Scientist: A single arginine stands among the many nonpolar side chains of this site, on a trafficking protein particle complex subunit from Blastocystis. We start from a 73-residue minibinder.

The target sequence is MEDQPSTISAELLSLTYGAFISQIVKDYEDVTEINKQIDLLGYNMGLRLVEDYLSKTHTRGIKSFQATCQDVASKAFPMYTGVEASVENWNSDEQSCILRFTNNPLTLYVEIPDELKGIHYSGVYCGVIRGALEMIHMKVECVFKEDMLLGAPANEIKIRFIEYLDDSTQYMLDDE

The starting binder is MSLIKIILKYINKDKEEFKDEFSEEVKQSLDEVRDSFAFLMFGAGEENIEESFEKFKKMTENLEENLKKEEKK

In silico complex, binder last:
């Protein structure tokens, strides 16, 4: 057995995530429901990760949606995934943008069977973004639009602003 | 039921529905697995992946041990 520290660690991460995806596929036969569960997994992890982000950066106040998307691409994404991402195709009328990245550590050792082509294997990223932004009072829609695992030239997530959450008792570090 | 299935149900289940299924010791173990999994998946910067994986492994082993204790009685 060959032992390369970084290669073995990346493989273990990919296989661990794959085990969780496989369990979701077993438990939920419908592709729509499977994708919902993958998104929920990310959402619940995002709630935990944003607390860490705010603690490390001492972020205060509410930024605009556009500034927040830039932070996701240039700060949070590299910090938590090691992957550089960019914000593209800003649409002021729709209040949306595309988060684009070309390296995805979750899929390094993964091939999707034909019967599972509708599954958003990396949809956990959408969930994480949605959960994190909700914790900072922005309700968004987050959809995986292009996936390199399925042959696209890049991964693309569409983030669309829905509304600011009206919470005058706003918290940054509420533990309950 | 597999350990991964229990973990997934805990992470994605409404907390209200989940509160009476397991003892507080098991729920604490599940919280630790959830947190260590999140930071394994999204290596929050600064521990290497090996340390994160070892922590996740330890937390899942502790959860499994606590589940076995609860299953006895």
């Amino acid at each position: 057995m060959e032992d390369q520290p970084s290669t073995i660690s990346a493989e273990l991460l990919s296989l661990t995530y794959g085990a969780f995806i496989s369990q979701i596929v077993k438990d939920y036969e419908d592709v729509t429901e499977i994708n919902k569960q993958i998104d929920l997994l990310g959402y619940n992890m995002g709630l935990r990760l944003v607390e860490d982000y705010l603690s490390k950066t001492h972020t205060r106040g509410i930024k605009s949606f556009q500034a927040t998307c830039q932070d996701v691409a240039s700060k949070a994404f590299p910090m938590y995934t090691g992957v550089e991402a960019s914000v593209e195709n800003w649409n002021s009328d729709e209040q949306s943008c595309i988060l684009r990245f070309t390296n995805n550590p979750l899929t390094l050792y993964v091939e999707i069977p034909d019967e599972l082509k509708g599954i958003h294997y990396s949809g956990v990223y959408c969930g994480v973004i949605r959960g994190a932004l909700e914790m900072i009072h922005m309700k968004v829609e987050c959809v995986f639009k292009e996936d390199m695992l399925l042959g696209a030239p890049a991964n693309e997530i569409k983030i669309r602003f829905i509304e600011y959450l009206d919470d005058s008792t706003q918290y940054m570090l509420d533990d309950e | 039921m597999s350990l991964i299935k229990i973990i997934l149900k805990y992470i994605n289940k409404d907390k209200e529905e989940f509160k009476d299924e397991f003892s507080e010791e098991v729920k604490q173990s599940l919280d630790e697995v959830r947190d260590s999994f999140a930071f394994l998946m999204f290596g929050a910067g600064e521990e290497n992946i090996e340390e994160s994986f070892e922590k996740f492994k330890k937390m899942t082993e502790n959860l499994e041990e606590n589940l076995k204790k609860e299953e006895k009685k």

How do they meet?

Colleague: That arginine is the target's Arg48. The binder's first helix lies against target Phe20 and Gln23, while its third helix and the following loop cover target Met45 and Leu49. Every structure and effect on binding here comes from computation, with nothing measured. Each step is compared with the reference, the best design so far.

Scientist: What does Ile4→His/Phe53→Met do to the binder?

Colleague: Predicted binding is essentially unchanged, so the starting design remains the reference. His4 keeps isoleucine's contacts with target Ala19, Phe20 and Gln23, and Met53 still meets target Leu12. Both positions seem to allow some variety.

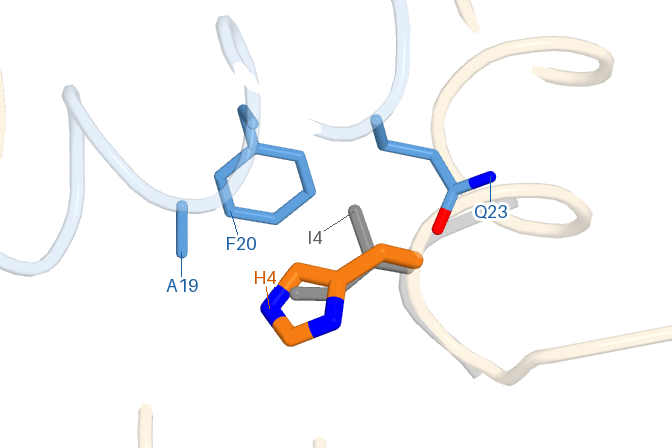
Ile4→His beside target Ala19, Phe20 and Gln23, with the old side chain gray, the new one orange and target residues blue. Throughout, dashed lines are the polar contacts of just the one model drawn; the text counts only contacts that most of the models share.

Scientist: And Asp35→Glu/Ala38→Lys?

Colleague: The binder is far less likely to bind, by the model. Asp35 forms a salt bridge with target Arg48 and Ala38 rests on target Met45, but the variant has no reliable placement. Lysine may bring an unwelcome charge to a nonpolar patch, though the longer acid could also matter.

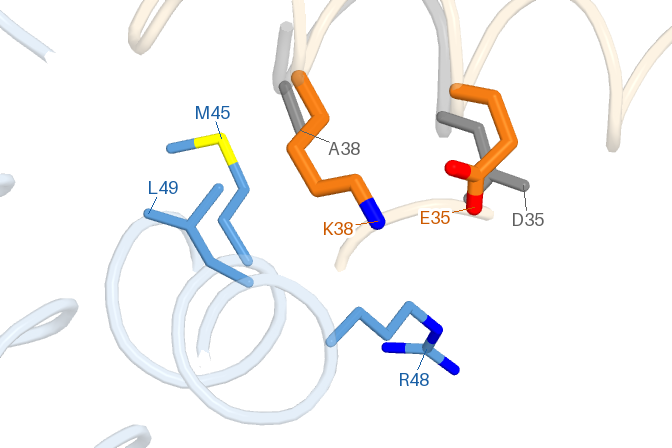
Asp35→Glu/Ala38→Lys with target Met45, Arg48 and Leu49.

Scientist: What about Ser2→Gln/Asp35→Val?

Colleague: Predicted binding is sharply reduced. Val35 touches target Arg48 but cannot pair with its charge, and Gln2 loses serine's hydrogen bond to target Gln23. The salt bridge from binder Lys5 to target Asp27 also goes. These polar losses plausibly add up.

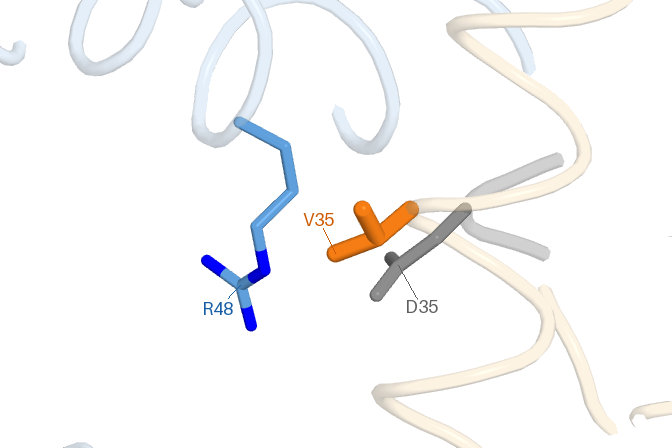
Asp35→Val beside target Arg48.

Scientist: How does Phe42→His/Ile49→Thr fare?

Colleague: By the model, it is less likely to bind. Phe42 sits in the loop after the third helix, reaching into a pocket of target Met45, Leu49, Tyr80, Val124, Tyr125 and Val128. The smaller, more polar histidine loses Met45, Val124 and Tyr125. Thr49 keeps its contact with target Ser9, so the pocket is the likelier cause.

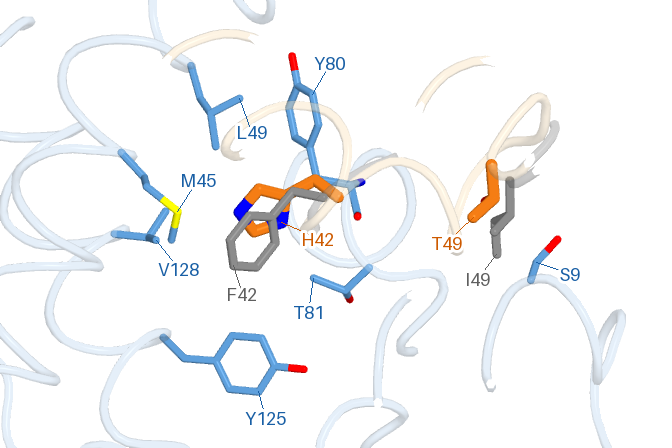
Phe42→His/Ile49→Thr with target Ser9, Met45, Leu49, Tyr80, Tyr125 and Val128.

Scientist: Suppose we take Leu8→Met/Met41→Trp.

Colleague: Predicted binding is reduced. Trp41 keeps methionine's contacts with target Tyr17 and Leu106, spreads as far as target Phe20 and hydrogen-bonds to target Thr16. However, Met8 loses target Gln23, and binder Leu40 and Phe56 lose target Leu13 and Thr16 respectively. The bulky ring may gain its contacts at its neighbours' expense.

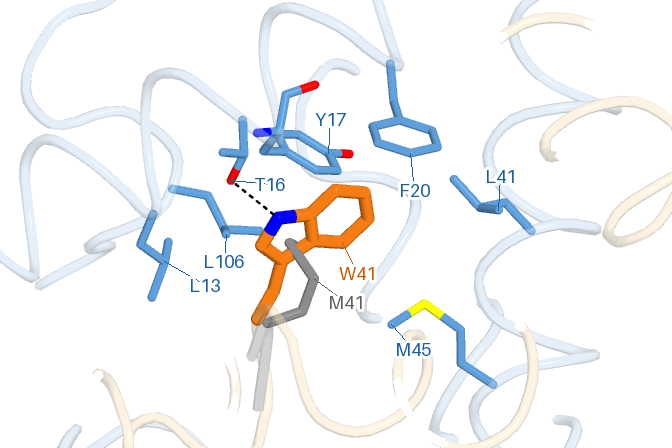
Met41→Trp among target Leu13, Thr16, Tyr17, Phe20, Leu41, Met45 and Leu106.

Scientist: What happens with Lys5→Arg/Phe42→Ser?

Colleague: The model makes this variant less likely to bind. Arg5 preserves the salt bridge to target Asp27. Ser42 gains a backbone hydrogen bond to target Thr81 but keeps only Leu49 and Tyr80 of the target's pocket. That bond probably cannot replace a buried ring.

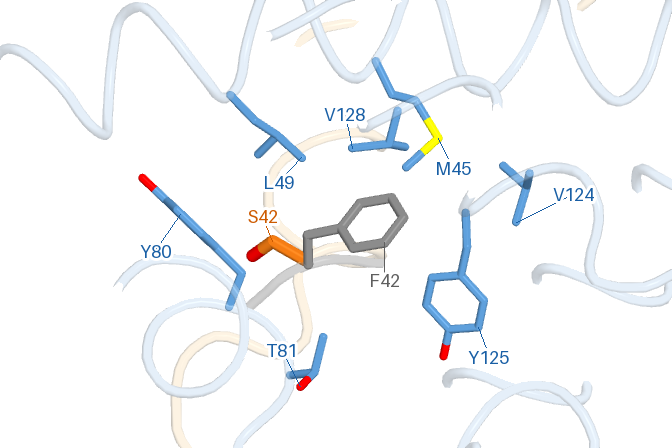
Phe42→Ser with target Met45, Leu49, Tyr80, Thr81, Val124, Tyr125 and Val128.

Scientist: And Lys5→Arg/Glu46→Gln?

Colleague: Predicted binding is improved, and this becomes the reference. Arg5 meets target Gln23 and Asp27 just as lysine does. In the loop, Gln46 settles against target Met79, which glutamate only grazes. A neutral amide may suit that neighbour better than a charge, but the two mutations cannot be separated here.

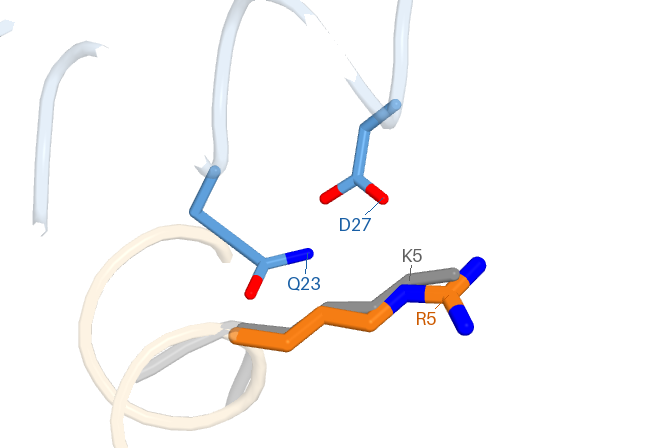
Lys5→Arg beside target Gln23 and Asp27.

Scientist: What comes of Ile4→Trp/Ile11→Phe?

Colleague: A large reduction in predicted binding. In the reference, Ile4 lies on target Phe20 and Gln23, while Ile11 touches target Leu41 and makes a backbone hydrogen bond to target Asn44. The variant has no dependable bound arrangement. These rings may be too bulky for the first helix to seat properly.

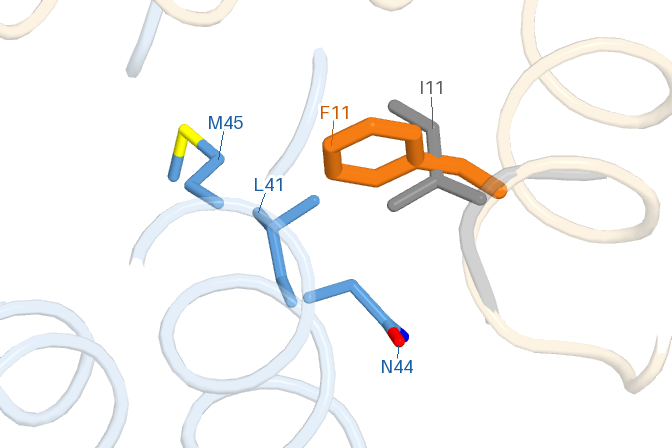
Ile11→Phe near target Leu41, Asn44 and Met45.

Scientist: Where does Phe37→Lys/Phe53→Val leave us?

Colleague: With a design much less likely to bind, by the model. Phe37 covers target Phe20 and Met45, and Phe53 covers target Leu12, but the variant cannot be positioned with confidence. Burying lysine's charge would be costly, which makes it my main suspect, although the shorter valine may contribute.

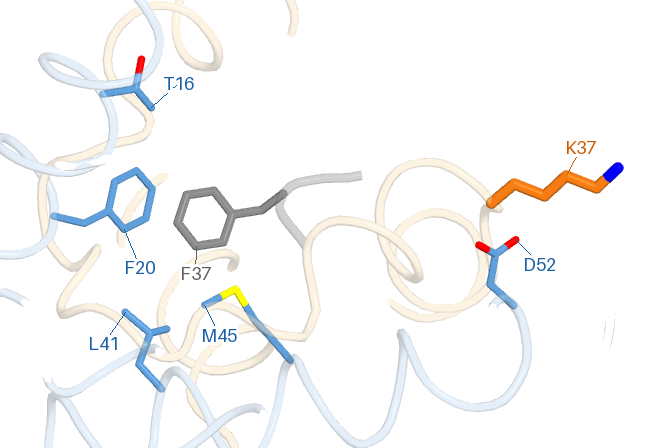
Phe37→Lys, laid onto the earlier design's pose, with target Thr16, Phe20, Leu41, Met45 and Asp52.

Scientist: Do Ala38→Leu/Phe42→Leu change anything?

Colleague: Yes, predicted binding is reduced. Leu38 adds target Arg48 to alanine's contacts with target Met45 and Leu49. Leu42 keeps only Leu49 and Val128 of the target's pocket, which suggests that being nonpolar is not enough there without the ring's size and shape.

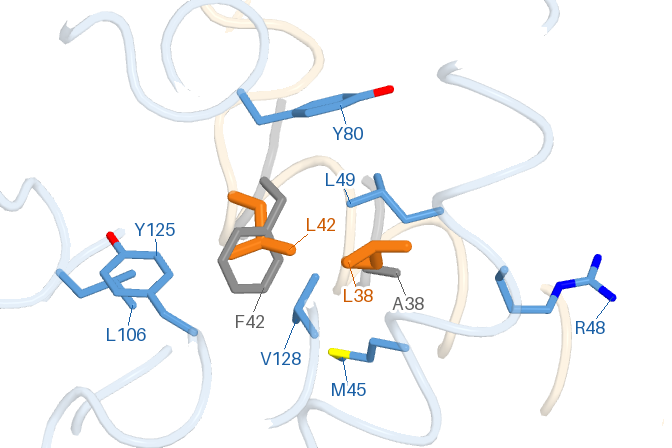
Ala38→Leu/Phe42→Leu with target Met45, Arg48, Leu49, Tyr80, Leu106, Tyr125 and Val128.

Scientist: How about Lys15→Glu/Phe42→Lys?

Colleague: It is far less likely to bind, according to the model. Binder position 15 has little target contact with either residue. Lys42 still touches target Tyr80 and forms a salt bridge with target Asp52, but it approaches the like charge of target Lys56 and abandons the rest of the pocket. The ion pair seems poor compensation.

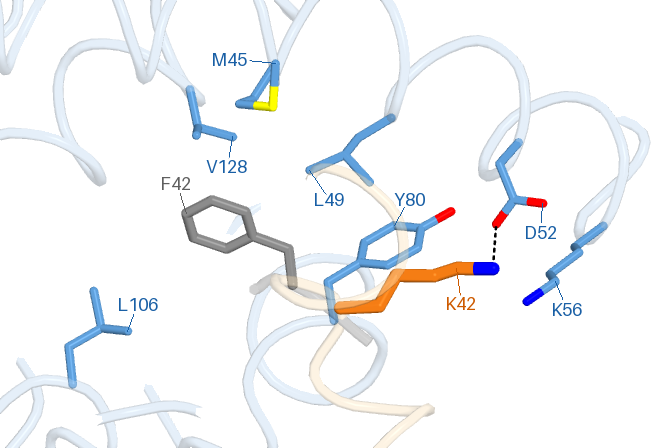
Phe42→Lys with target Met45, Leu49, Asp52, Lys56, Tyr80, Leu106 and Val128.

Scientist: And Arg5→Lys/Ala38→Met?

Colleague: Predicted binding stays about level, so the reference stands. Lys5 keeps the salt bridge to target Asp27. Met38 reaches target Arg48 as well as Met45 and Leu49, while binder Phe39 loses target Leu49. Position 38 evidently has room for a longer uncharged side chain, which hints that the earlier leucine pair suffers mainly at position 42.

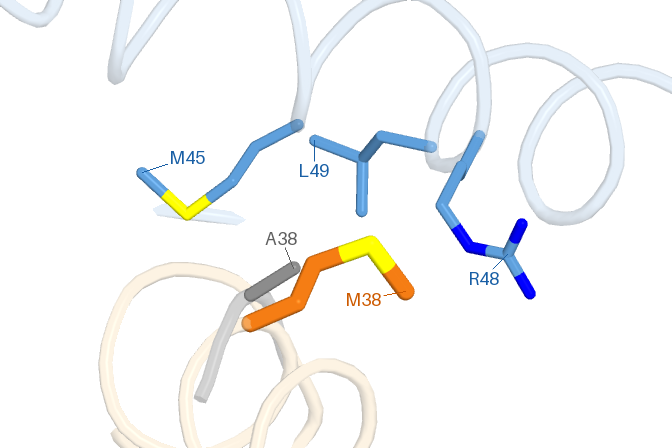
Ala38→Met beside target Met45, Arg48 and Leu49.

Scientist: What is the result of Phe37→Leu/Ala38→Thr?

Colleague: This design is more likely to bind, by the model, and takes over as the reference. Leu37 still meets target Phe20 and Met45, Thr38 still meets target Met45 and Leu49, and binder Phe53 loses target Leu12. The contacts do not explain the gain, though position 37 apparently needs no aromatic ring.

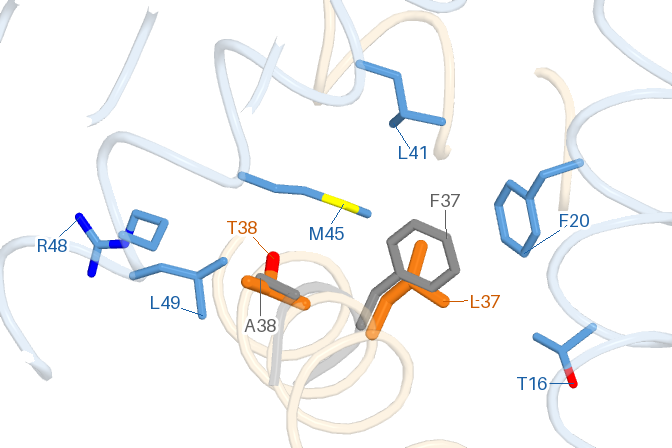
Phe37→Leu/Ala38→Thr with target Thr16, Phe20, Leu41, Met45, Arg48 and Leu49.

Scientist: What does Ile4→Met/Arg34→Val give?

Colleague: Reduced predicted binding. Met4 adds target Ala19 to its contacts, and Val34 still touches target Arg48 while removing a nearby like charge. Both look helpful, but binder Leu8 loses target Leu41, and the cause remains unclear. Removing an apparent repulsion does not guarantee a gain.

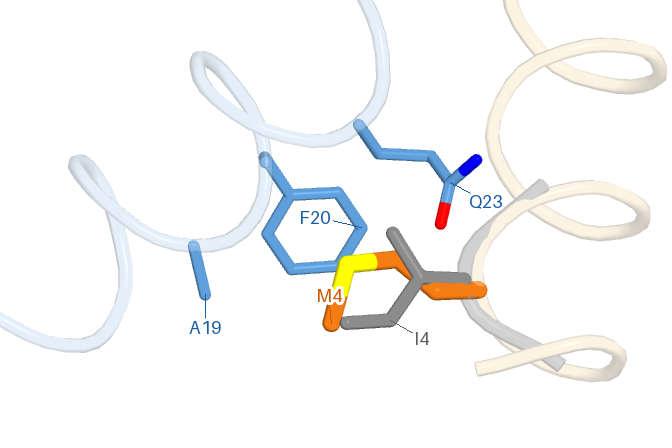
Ile4→Met beside target Ala19, Phe20 and Gln23.

Scientist: And Leu8→Gln/Phe42→Tyr?

Colleague: Predicted binding is greatly reduced. Gln8 hydrogen-bonds to target Gln37 but gives up target Gln23 and Leu41. Tyr42 picks up target Tyr80 while losing target Leu106 and Val124. Each puts a polar group into largely nonpolar surroundings, so either could be responsible.

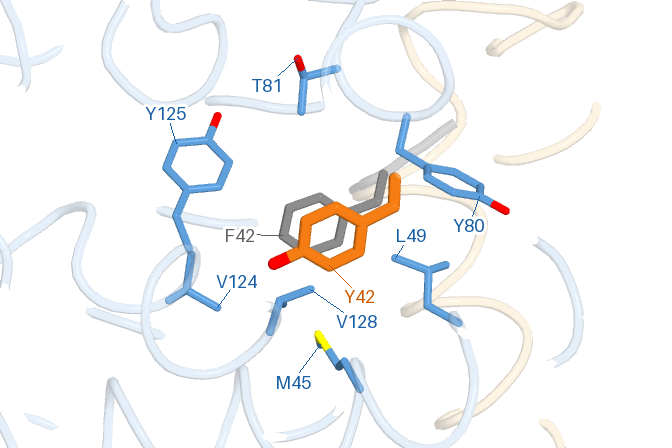
Phe42→Tyr with target Met45, Leu49, Tyr80, Thr81, Val124, Tyr125 and Val128.

Scientist: What do Ser2→Asn/Met41→Leu do?

Colleague: They improve predicted binding, giving a new reference. Asn2 preserves the hydrogen bond to target Gln23. Binder Leu41 keeps target Tyr17, Met45 and Leu106 but loses target Leu13, and binder Phe53 regains target Leu12. The less flexible leucine may fit this hollow more neatly, though its share of the gain is unknown.

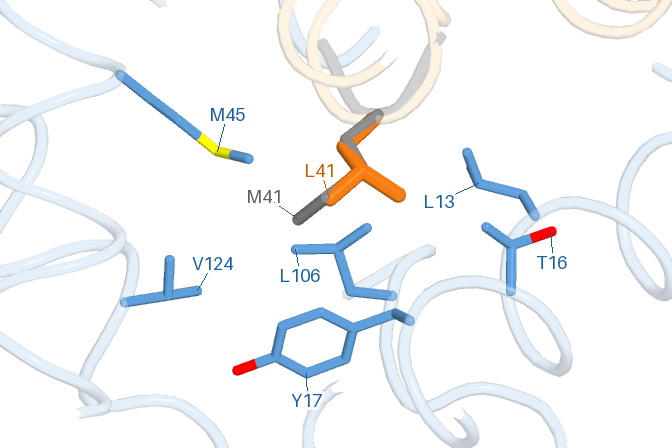
Met41→Leu among target Leu13, Thr16, Tyr17, Met45, Leu106 and Val124.

Scientist: What about Lys13→Gly/Thr60→Val?

Colleague: Predicted binding is about the same, and the reference is kept. Neither position, one in a loop and one in the fourth helix, makes lasting contact with the target before or after, which probably explains it.

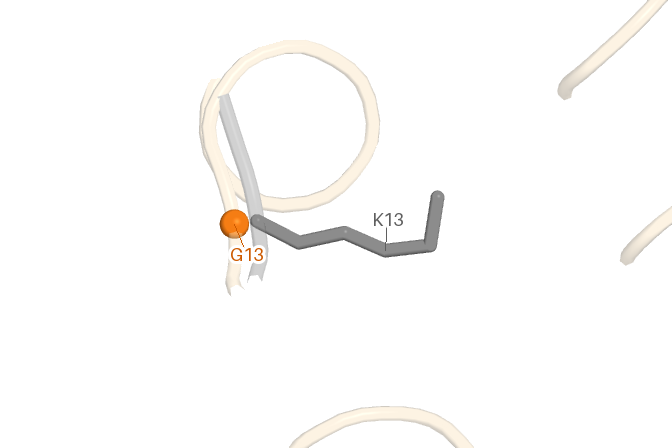
Lys13→Gly, with no target residue close enough to be drawn.

Scientist: Which design is best overall?

Colleague: The one carrying Ser2→Asn/Lys5→Arg/Phe37→Leu/Ala38→Thr/Met41→Leu/Glu46→Gln. By the model, it is far more likely to bind than the start, and its interface is confidently predicted.

Its sequence is MNLIRIILKYINKDKEEFKDEFSEEVKQSLDEVRDSLTFLLFGAGQENIEESFEKFKKMTENLEENLKKEEKK

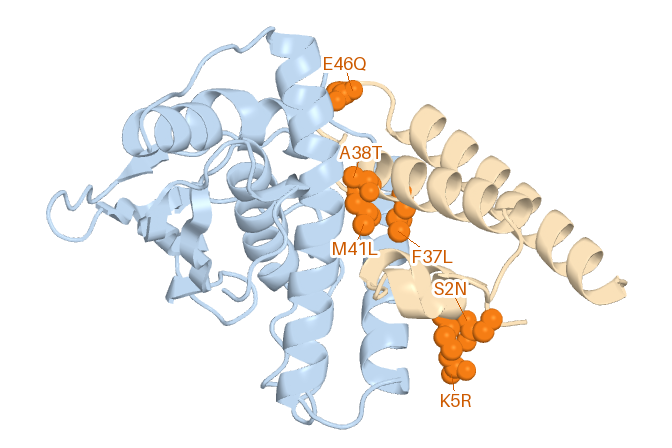
The whole final complex, with the target pale blue, the binder pale orange and side chains that differ from the start as orange spheres.

Scientist: So what does this target want from a binder?

Colleague: The predictions favor phenylalanine at binder position 42, in the pocket around target Leu49, Tyr125 and Val128. Every replacement there fares worse, though always alongside another mutation. Nearby they favor leucines at binder positions 37 and 41, and an uncharged residue such as threonine at 38, all against target Met45. On the first helix, they favor Ile4, Leu8 and Ile11 across target Phe20 and Leu41.

Around that core, the preferred designs have serine or asparagine at binder position 2 for target Gln23, a positive charge at 5 for target Asp27, and glutamine at 46. They also keep Asp35, although its salt bridge is absent from the final model. The predictions argue against charges in the nonpolar core, oversized rings in snug positions, and trading buried packing for a new hydrogen bond or salt bridge.